# Substitutions in a helical minibinder against MobC

The binder covered a long, largely hydrophobic surface formed by two helices of the target, the plasmid mobilization relaxosome protein MobC from Arcobacteraceae. Leucines and isoleucines lined the middle of this surface, with polar and charged side chains along its edges. The 87-residue minibinder laid two helices of its own along it.

Target sequence: MKKEELFKFRISKELKDLLESKSQYVNMSASEFLRQFISSSNINVKINNKKDLKELIWNINKIGVNINQLAHSLNYSIQMEKLDSYNYKNLINKLIIIENQLDSILEKEF

Starting binder: NKEIKKAIPELLELAKKIKKLLSELLKELKEAEEEDEDPDDESEIEEKLLRIFEKYLKKIEKVRPEIKETKSEAQDLEKKVEKLEKQ

Structure prediction before any mutation:
């Protein structure tokens, strides 16, 4: 098996009693319970909040760029008083892309 | 940091506002196309679509500065968090 290292630390009596109770419930030694708990656990709450904020900012920036392009396209068509089929189809596709980006953001659990 | 938890709902509310606005625009455009009973009069449907464009451009222009302000505030918070992590 892999190398074994000795690690020692102190815990409160309350935490020790809880550890023993939990390990006894599943018929494990306290050491084995901790080994399985550590190897299976994932603690990322604070890091996830920061990652979520960065991702959301990045997505909002992309949406802002697309909104600027949409406003330009609308204004151009209004100023020219002309709406050809190609430009209209591109505008509709742009709306759908932005709506899909927004749906992706809003469906995520933060 | 609790400041991050406050900023996320503000960004999500902005996203909901934008989605509602664009979904309404798309719906009105599709409804206008479906009501076109005279394909020989393309200038009438074109004028109707351009009026819809004008209506929604005004609404979109009100949202654009809100997007810039909200993004700037969130970016400032992100920089503040990075500074604290280096300490």

Nothing here was measured: the structures are models, and each change in binding reflects how favorably a prediction rated that variant's interface. Every trial was built on, and compared with, the best design up to that point, called the template.

## Trial 1: L50F/E61L

Both substitutions were in the binder's second helix. L50 rested against target S77 and E81, where a target helix runs into a loop, while E61 only grazed target A71.

The pair made a far poorer predicted binder, and the starting design remained the template. The variant could not be placed reliably on the target, so there were no new contacts to interpret. A rigid phenylalanine ring may have been too bulky beside the loop, or leucine may have been unsuited to a polar edge, but the two effects could not be separated.

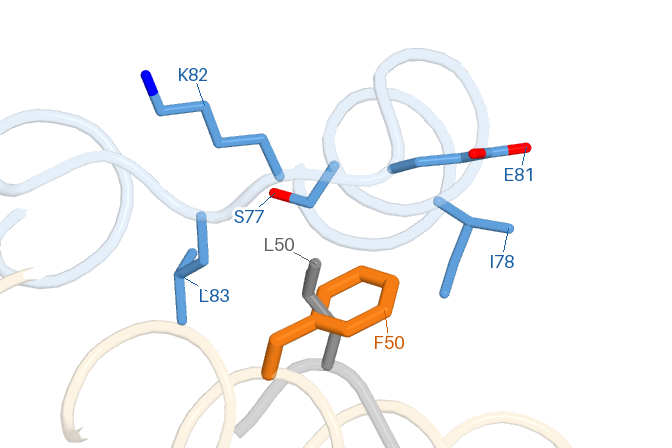
L50F near target S77, I78, E81, K82 and L83, with the old side chain in gray, the new one in orange and target residues in blue. Dashes in these pictures mark polar contacts in a single prediction; the text goes by what most predictions agree on, which may be fewer bonds.

## Trial 2: E33Q

Binder E33, toward the end of the first helix, lay against target Y88 and formed a hydrogen bond with it.

Computed binding stayed about level, and the substitution was not kept. Glutamine preserved both the packing and the hydrogen bond. An amide of nearly the same size can partner a tyrosine much as a carboxylate does, so the negative charge was probably unimportant here.

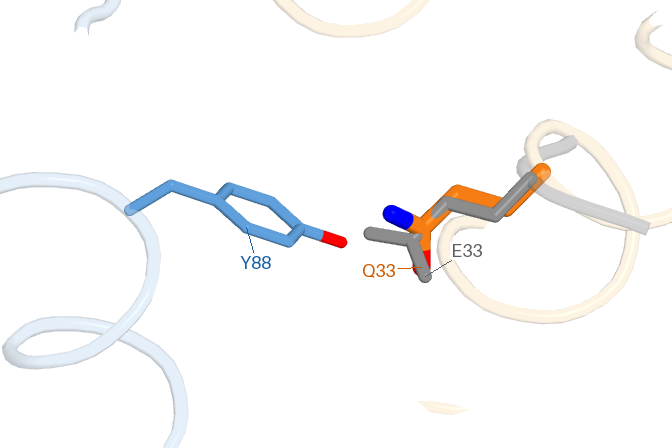
E33Q beside target Y88.

## Trial 3: L57V

In the middle of the second helix, binder L57 touched target A71, L74, N75 and I78.

Shortening it to valine was predicted to be harmless, though it brought no gain, and the template kept leucine. V57 reached only I78. Elsewhere, binder E61 gained a hydrogen bond to target N75, binder I4 and I67 picked up contacts, and binder L77 lost touch with target L53. These small adjustments may have offset the lost packing.

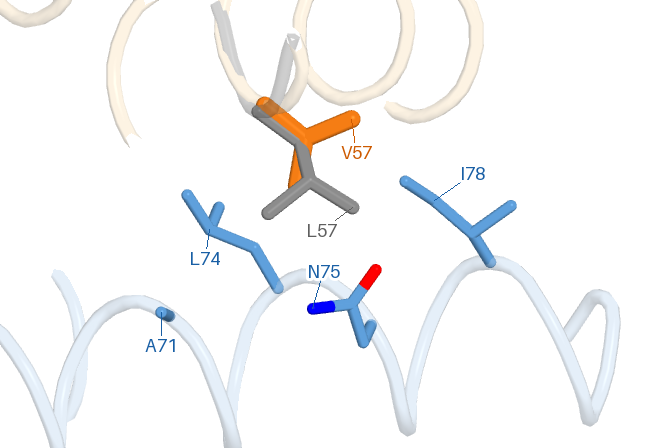
L57V with target A71, L74, N75 and I78.

## Trial 4: E46Q

Binder E46, early in the second helix, sat against the target loop at K82 and L83 and formed a hydrogen bond to the L83 backbone.

The modelled interaction got stronger, and E46Q entered the template. Glutamine retained the backbone hydrogen bond and the packing on L83, while the K82 contact dropped away in this model. No added contact explained the gain. One possibility is electrostatic: target E81 and D84 are nearby, and a neutral amide could hold the backbone without bringing another negative charge close to them.

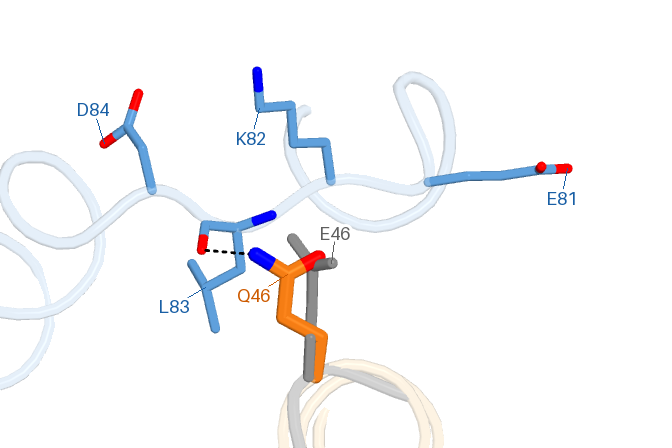
E46Q near target E81, K82, L83 and D84, with the old binder superimposed on the new pose.

## Trial 5: I18V/L29F

These substitutions altered two hydrophobic residues of the first helix. Binder I18 nestled against target I63, I67 and L102, and binder L29 leaned on target Y88.

Computed binding fell sharply, and both were discarded. The prediction gave no dependable arrangement of the complex. Valine could have left a gap in the hydrophobic center, and phenylalanine could have crowded Y88 or the binder's own core, but neither was tested alone.

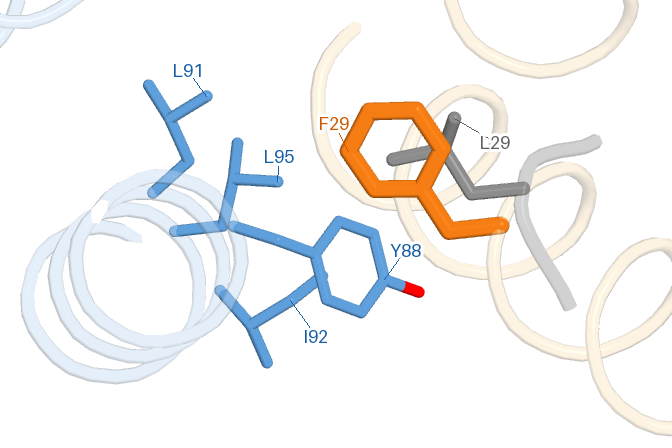
L29F among target Y88, L91, I92 and L95.

## Trial 6: K19R/S23R

These positions lie one turn apart on the first helix, facing an acidic stretch of the target. In the template, binder K19 lay along target L102, D103 and L106, with a salt bridge to D103. Binder S23 formed a hydrogen bond to target E99.

The double arginine variant was a better predicted binder and became the template. R19 kept the D103 salt bridge and the packing on both leucines, while R23 formed salt bridges to both E99 and D103. Binder L22 lost some hydrophobic contacts, and E61 gained a hydrogen bond to target N75. Replacing a short serine with a long cation that spanned two carboxylates was a plausible source of the gain, although the credit belongs to the pair.

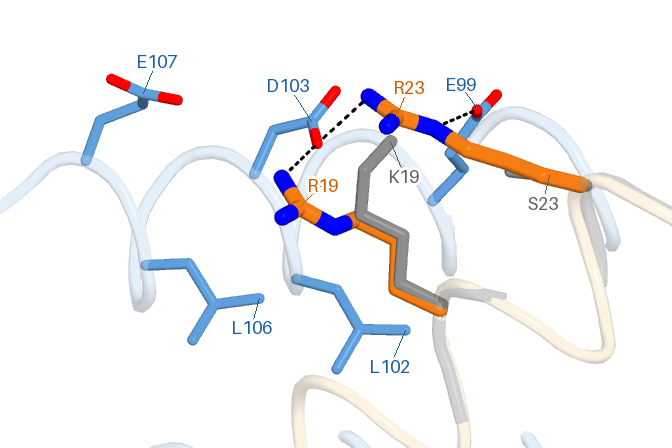
K19R and S23R facing target E99, L102, D103, L106 and E107.

## Trial 7: E78I

Binder E78, late in the second helix, touched target K54 and I57 without forming a salt bridge to the lysine.

Isoleucine was expected to enhance affinity and was carried forward. It kept both contacts and added target K50 and L53, while binder A7 also came against L53. The flanking lysines make this site look suited to an acid, but its floor is hydrophobic, as are the stems of the lysines themselves. Isoleucine probably covered that nonpolar surface better than glutamate had.

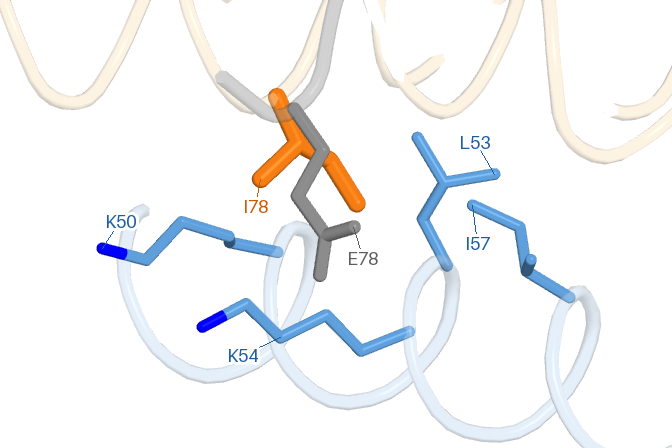
E78I with target K50, L53, K54 and I57.

## Trial 8: L57V

This substitution returned on a template that now carried Q46, R19, R23 and I78. Binder L57 still contacted target A71, L74, N75 and I78.

The modelled interaction was essentially unchanged, so leucine stayed. Valine again touched only target I78, and in the first helix binder L26 shifted from target L95 to I92, which L29 also reached. Similar outcomes on two templates suggested that the full reach of leucine was not essential here.

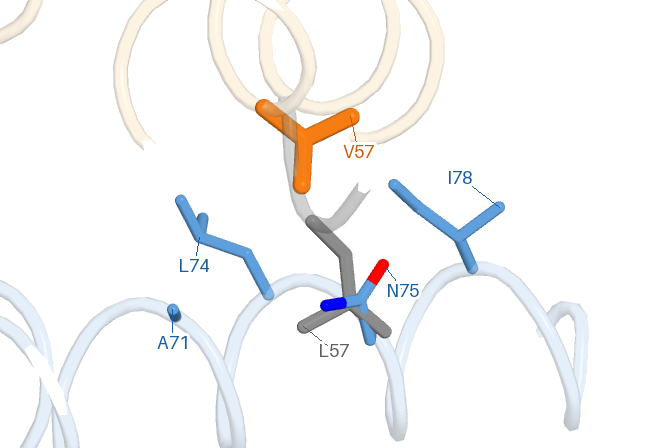
L57V opposite target A71, L74, N75 and I78.

## Trial 9: K30D/I67M

Binder K30, in the first helix, had no consistent contact with the target. Binder I67, in the second, sat against target G64 and I67.

Together the substitutions were predicted to be harmful, and neither was retained. D30 also stayed clear of the target, while M67 lost the isoleucine's contacts and merely brushed target I60. A glycine leaves a shallow hollow on a helix, which a compact, branched side chain may fill better than a flexible one. Aspartate is also a poor helix former, however, so K30D could have contributed indirectly.

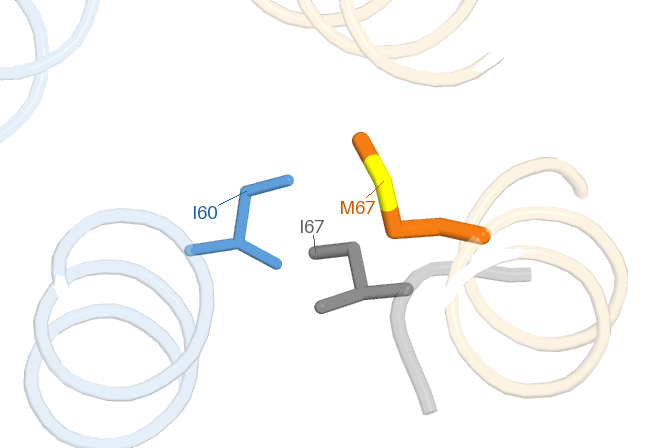
I67M near target I60, with the old binder overlaid on the new pose.

## Trial 10: R19Y

Binder R19 stretched across target L102 and L106 and formed a salt bridge with D103.

With tyrosine in its place, computed binding went down, and the template kept arginine. Y19 actually touched more of the target, lying against E99, L102, D103 and L106 and forming a hydrogen bond to D103. Yet the salt bridge was gone, as was the one between neighboring R23 and D103, and binder L12 and L49 each lost a hydrophobic contact. Broader packing apparently could not replace the charge pairing that lysine and arginine had both provided.

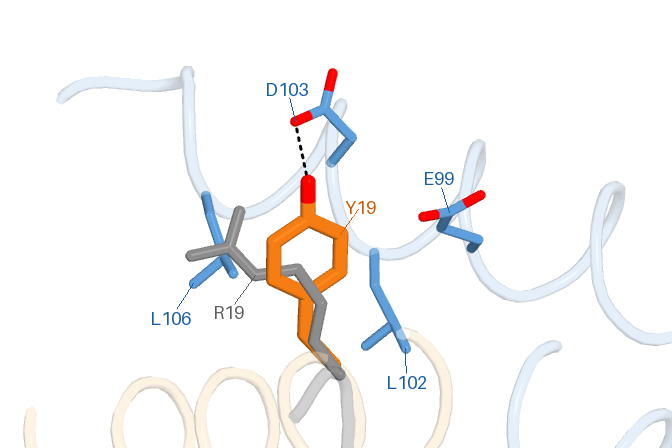
R19Y with target E99, L102, D103 and L106.

## Trial 11: L57V/R64F

Binder L57 contacted target A71, L74, N75 and I78. Two turns along the same helix, binder R64 lay against target N68 and A71 and formed a hydrogen bond to N68.

This combination was expected to reduce affinity and was dropped. V57 now touched A71 and L74. F64 turned toward target G64 and I67, giving up the hydrogen bond, and binder I67 lost its contacts with those same two residues. Since L57V alone had been tolerated on this template, R64F was the likelier cause, perhaps by removing a polar link and displacing a neighbor. An effect of the combination remained possible.

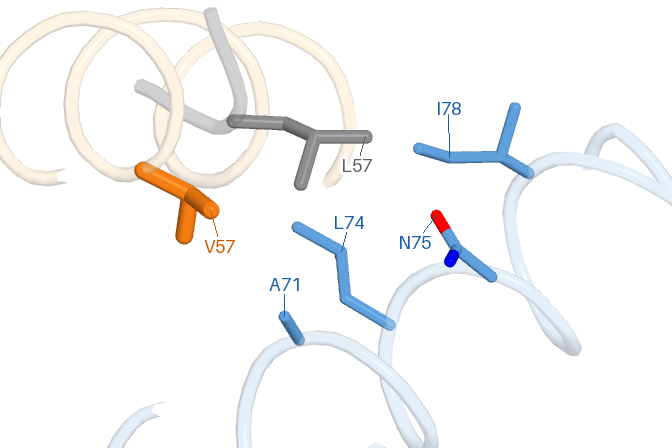
L57V, one of the two substitutions, beside target A71, L74, N75 and I78.

## Trial 12: E33R/K71M

Binder E33 packed against target Y88 and formed a hydrogen bond with it. Binder K71, in the second helix, lay across target I57 and N61, with a hydrogen bond to N61.

The variant was neither a better nor a poorer predicted binder, and the template stood. Both hydrogen bonds disappeared, but R33 still rested on Y88, and M71 kept the lysine's packing while adding target I60. Long side chains seemed able to serve at these positions without those bonds, although a gain at one could have masked a loss at the other.

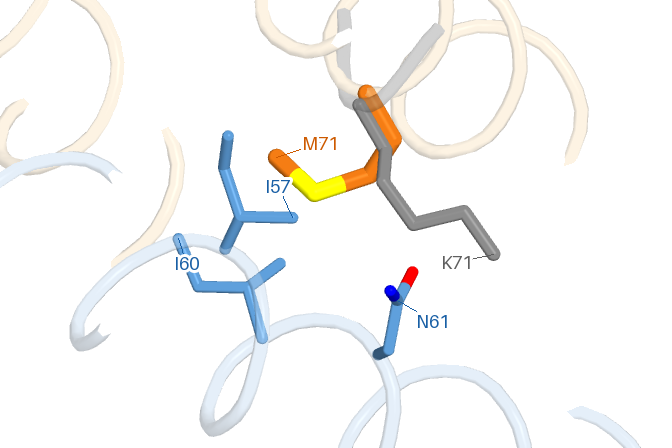
K71M with target I57, I60 and N61.

## Trial 13: L22V

Binder L22 pointed from the first helix into the hydrophobic center, reaching target I67 and I98.

Valine left computed binding roughly where it was and was not adopted. It contacted target L95 and E99 instead, and binder F53 also reached L95, while a few contacts elsewhere lapsed. The interface seemed able to repack around a smaller aliphatic residue.

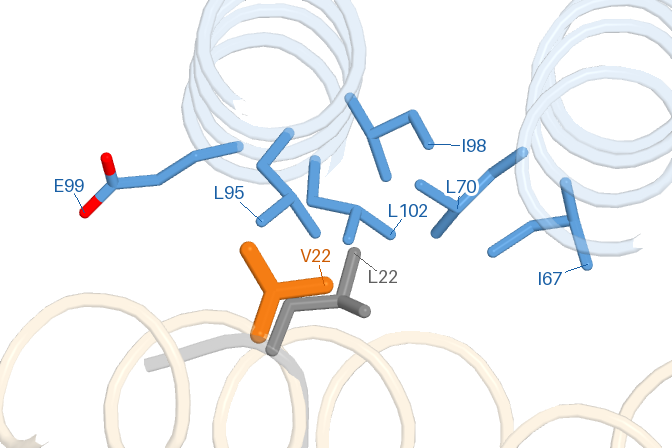
L22V amid target I67, L70, L95, I98, E99 and L102.

## Trial 14: I4V

Near the binder's N-terminus, I4 touched target N49, K50 and L53.

Trimming it by one methyl group was predicted to be harmless but no help, so isoleucine remained. V4 retained only the N49 contact. The lost packing lay at the end of the interface and probably contributed little.

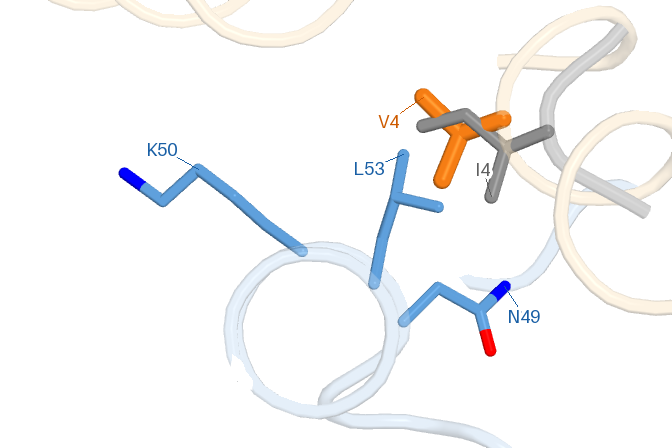
I4V next to target N49, K50 and L53.

## Trial 15: K5P

Binder K5, at the start of the first helix, made only glancing contact with target N49.

The modelled interaction held steady, and the template was unchanged. Proline likewise just skimmed N49. Although it usually disrupts the middle of a helix, proline is often tolerated in the first turn, where its missing backbone NH is not needed for a helical hydrogen bond. That likely applied here.

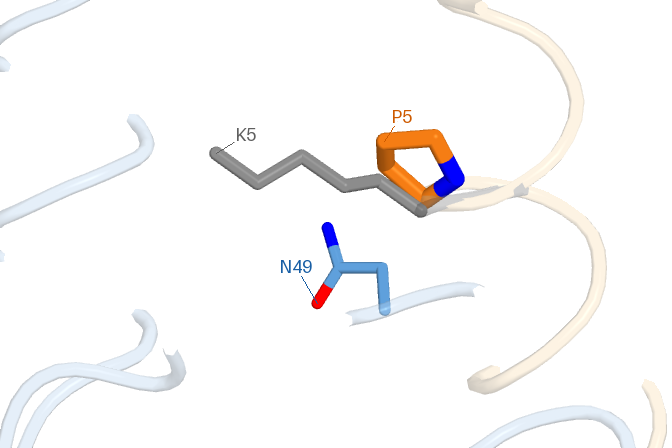
K5P near target N49, with the old binder aligned to the new pose.

## Trial 16: R64F/K71A

Both residues linked the second helix to target asparagines. Binder R64 formed a hydrogen bond to N68 and also touched A71, while binder K71 formed one to N61 and also touched I57.

The result was a poorer predicted binder, and it was set aside. F64 again moved onto target G64 and I67, and the short alanine at binder position 71 scarcely reached target I57 and I60. Binder L57 also lost contact with target N75 and I78. Both variants containing R64F had thus fared worse, which cast suspicion on it, but alanine also gave up packing that lysine and methionine had supplied.

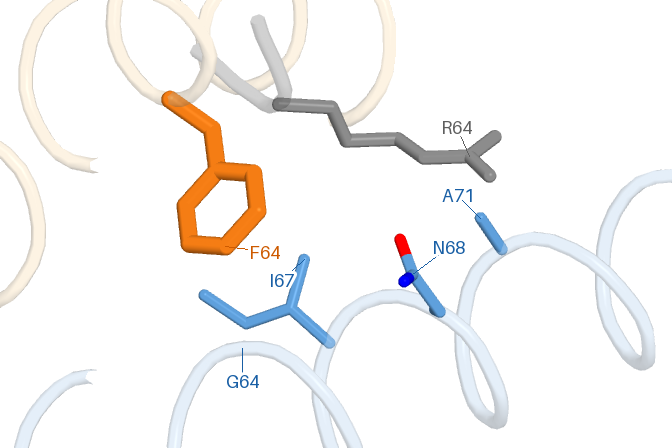
R64F with target G64, I67, N68 and A71.

## The resulting design

The best design was the template established in trial 7, carrying K19R/S23R/E46Q/E78I. It was a far better predicted binder than the starting sequence, and its interface was modelled with confidence.

Final binder: NKEIKKAIPELLELAKKIRKLLRELLKELKEAEEEDEDPDDESEIQEKLLRIFEKYLKKIEKVRPEIKETKSEAQDLIKKVEKLEKQ

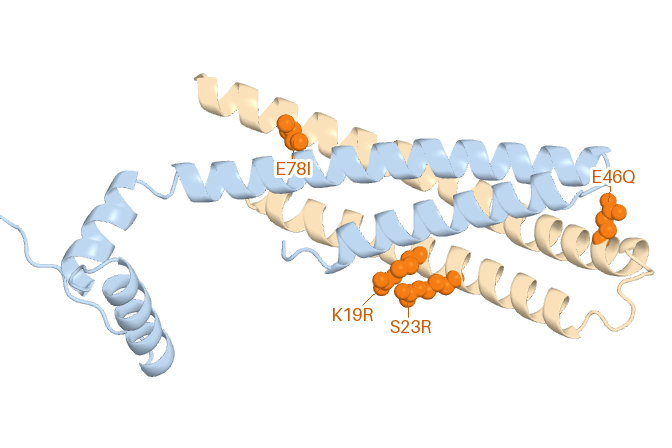
The whole final complex, with the target in pale blue, the binder in pale orange and the side chains that differ from the start as orange spheres.

## What this target wants from a binder

The predictions favor a continuous hydrophobic face. In the final model, binder I8, L11, L12, I18, L22, L25, L26 and L29 supplied it from the first helix, and L49, L50, F53, L57, I60 and I67 from the second. F53 made especially broad contact around target L74, I78, L83 and Y88, though it was never varied. Valine was tolerated individually at binder positions 4, 22 and 57.

The predicted gains came along the borders of that face. They favor arginines at binder positions 19 and 23 opposite target E99 and D103, neutral glutamine at 46 beside the L83 loop, and isoleucine at 78 over target L53 and I57. Positions 33 and 71 accepted other long side chains, and position 5 accepted proline.

The models argue against trading the positive charge at 19 for tyrosine and, less directly, against replacing the hydrogen-bonding R64 with phenylalanine. L50F/E61L and I18V/L29F were the most damaging changes in the predictions, and K30D/I67M and R64F/K71A were also unfavorable. Those warnings apply to the pairs, since none of their members was tested alone.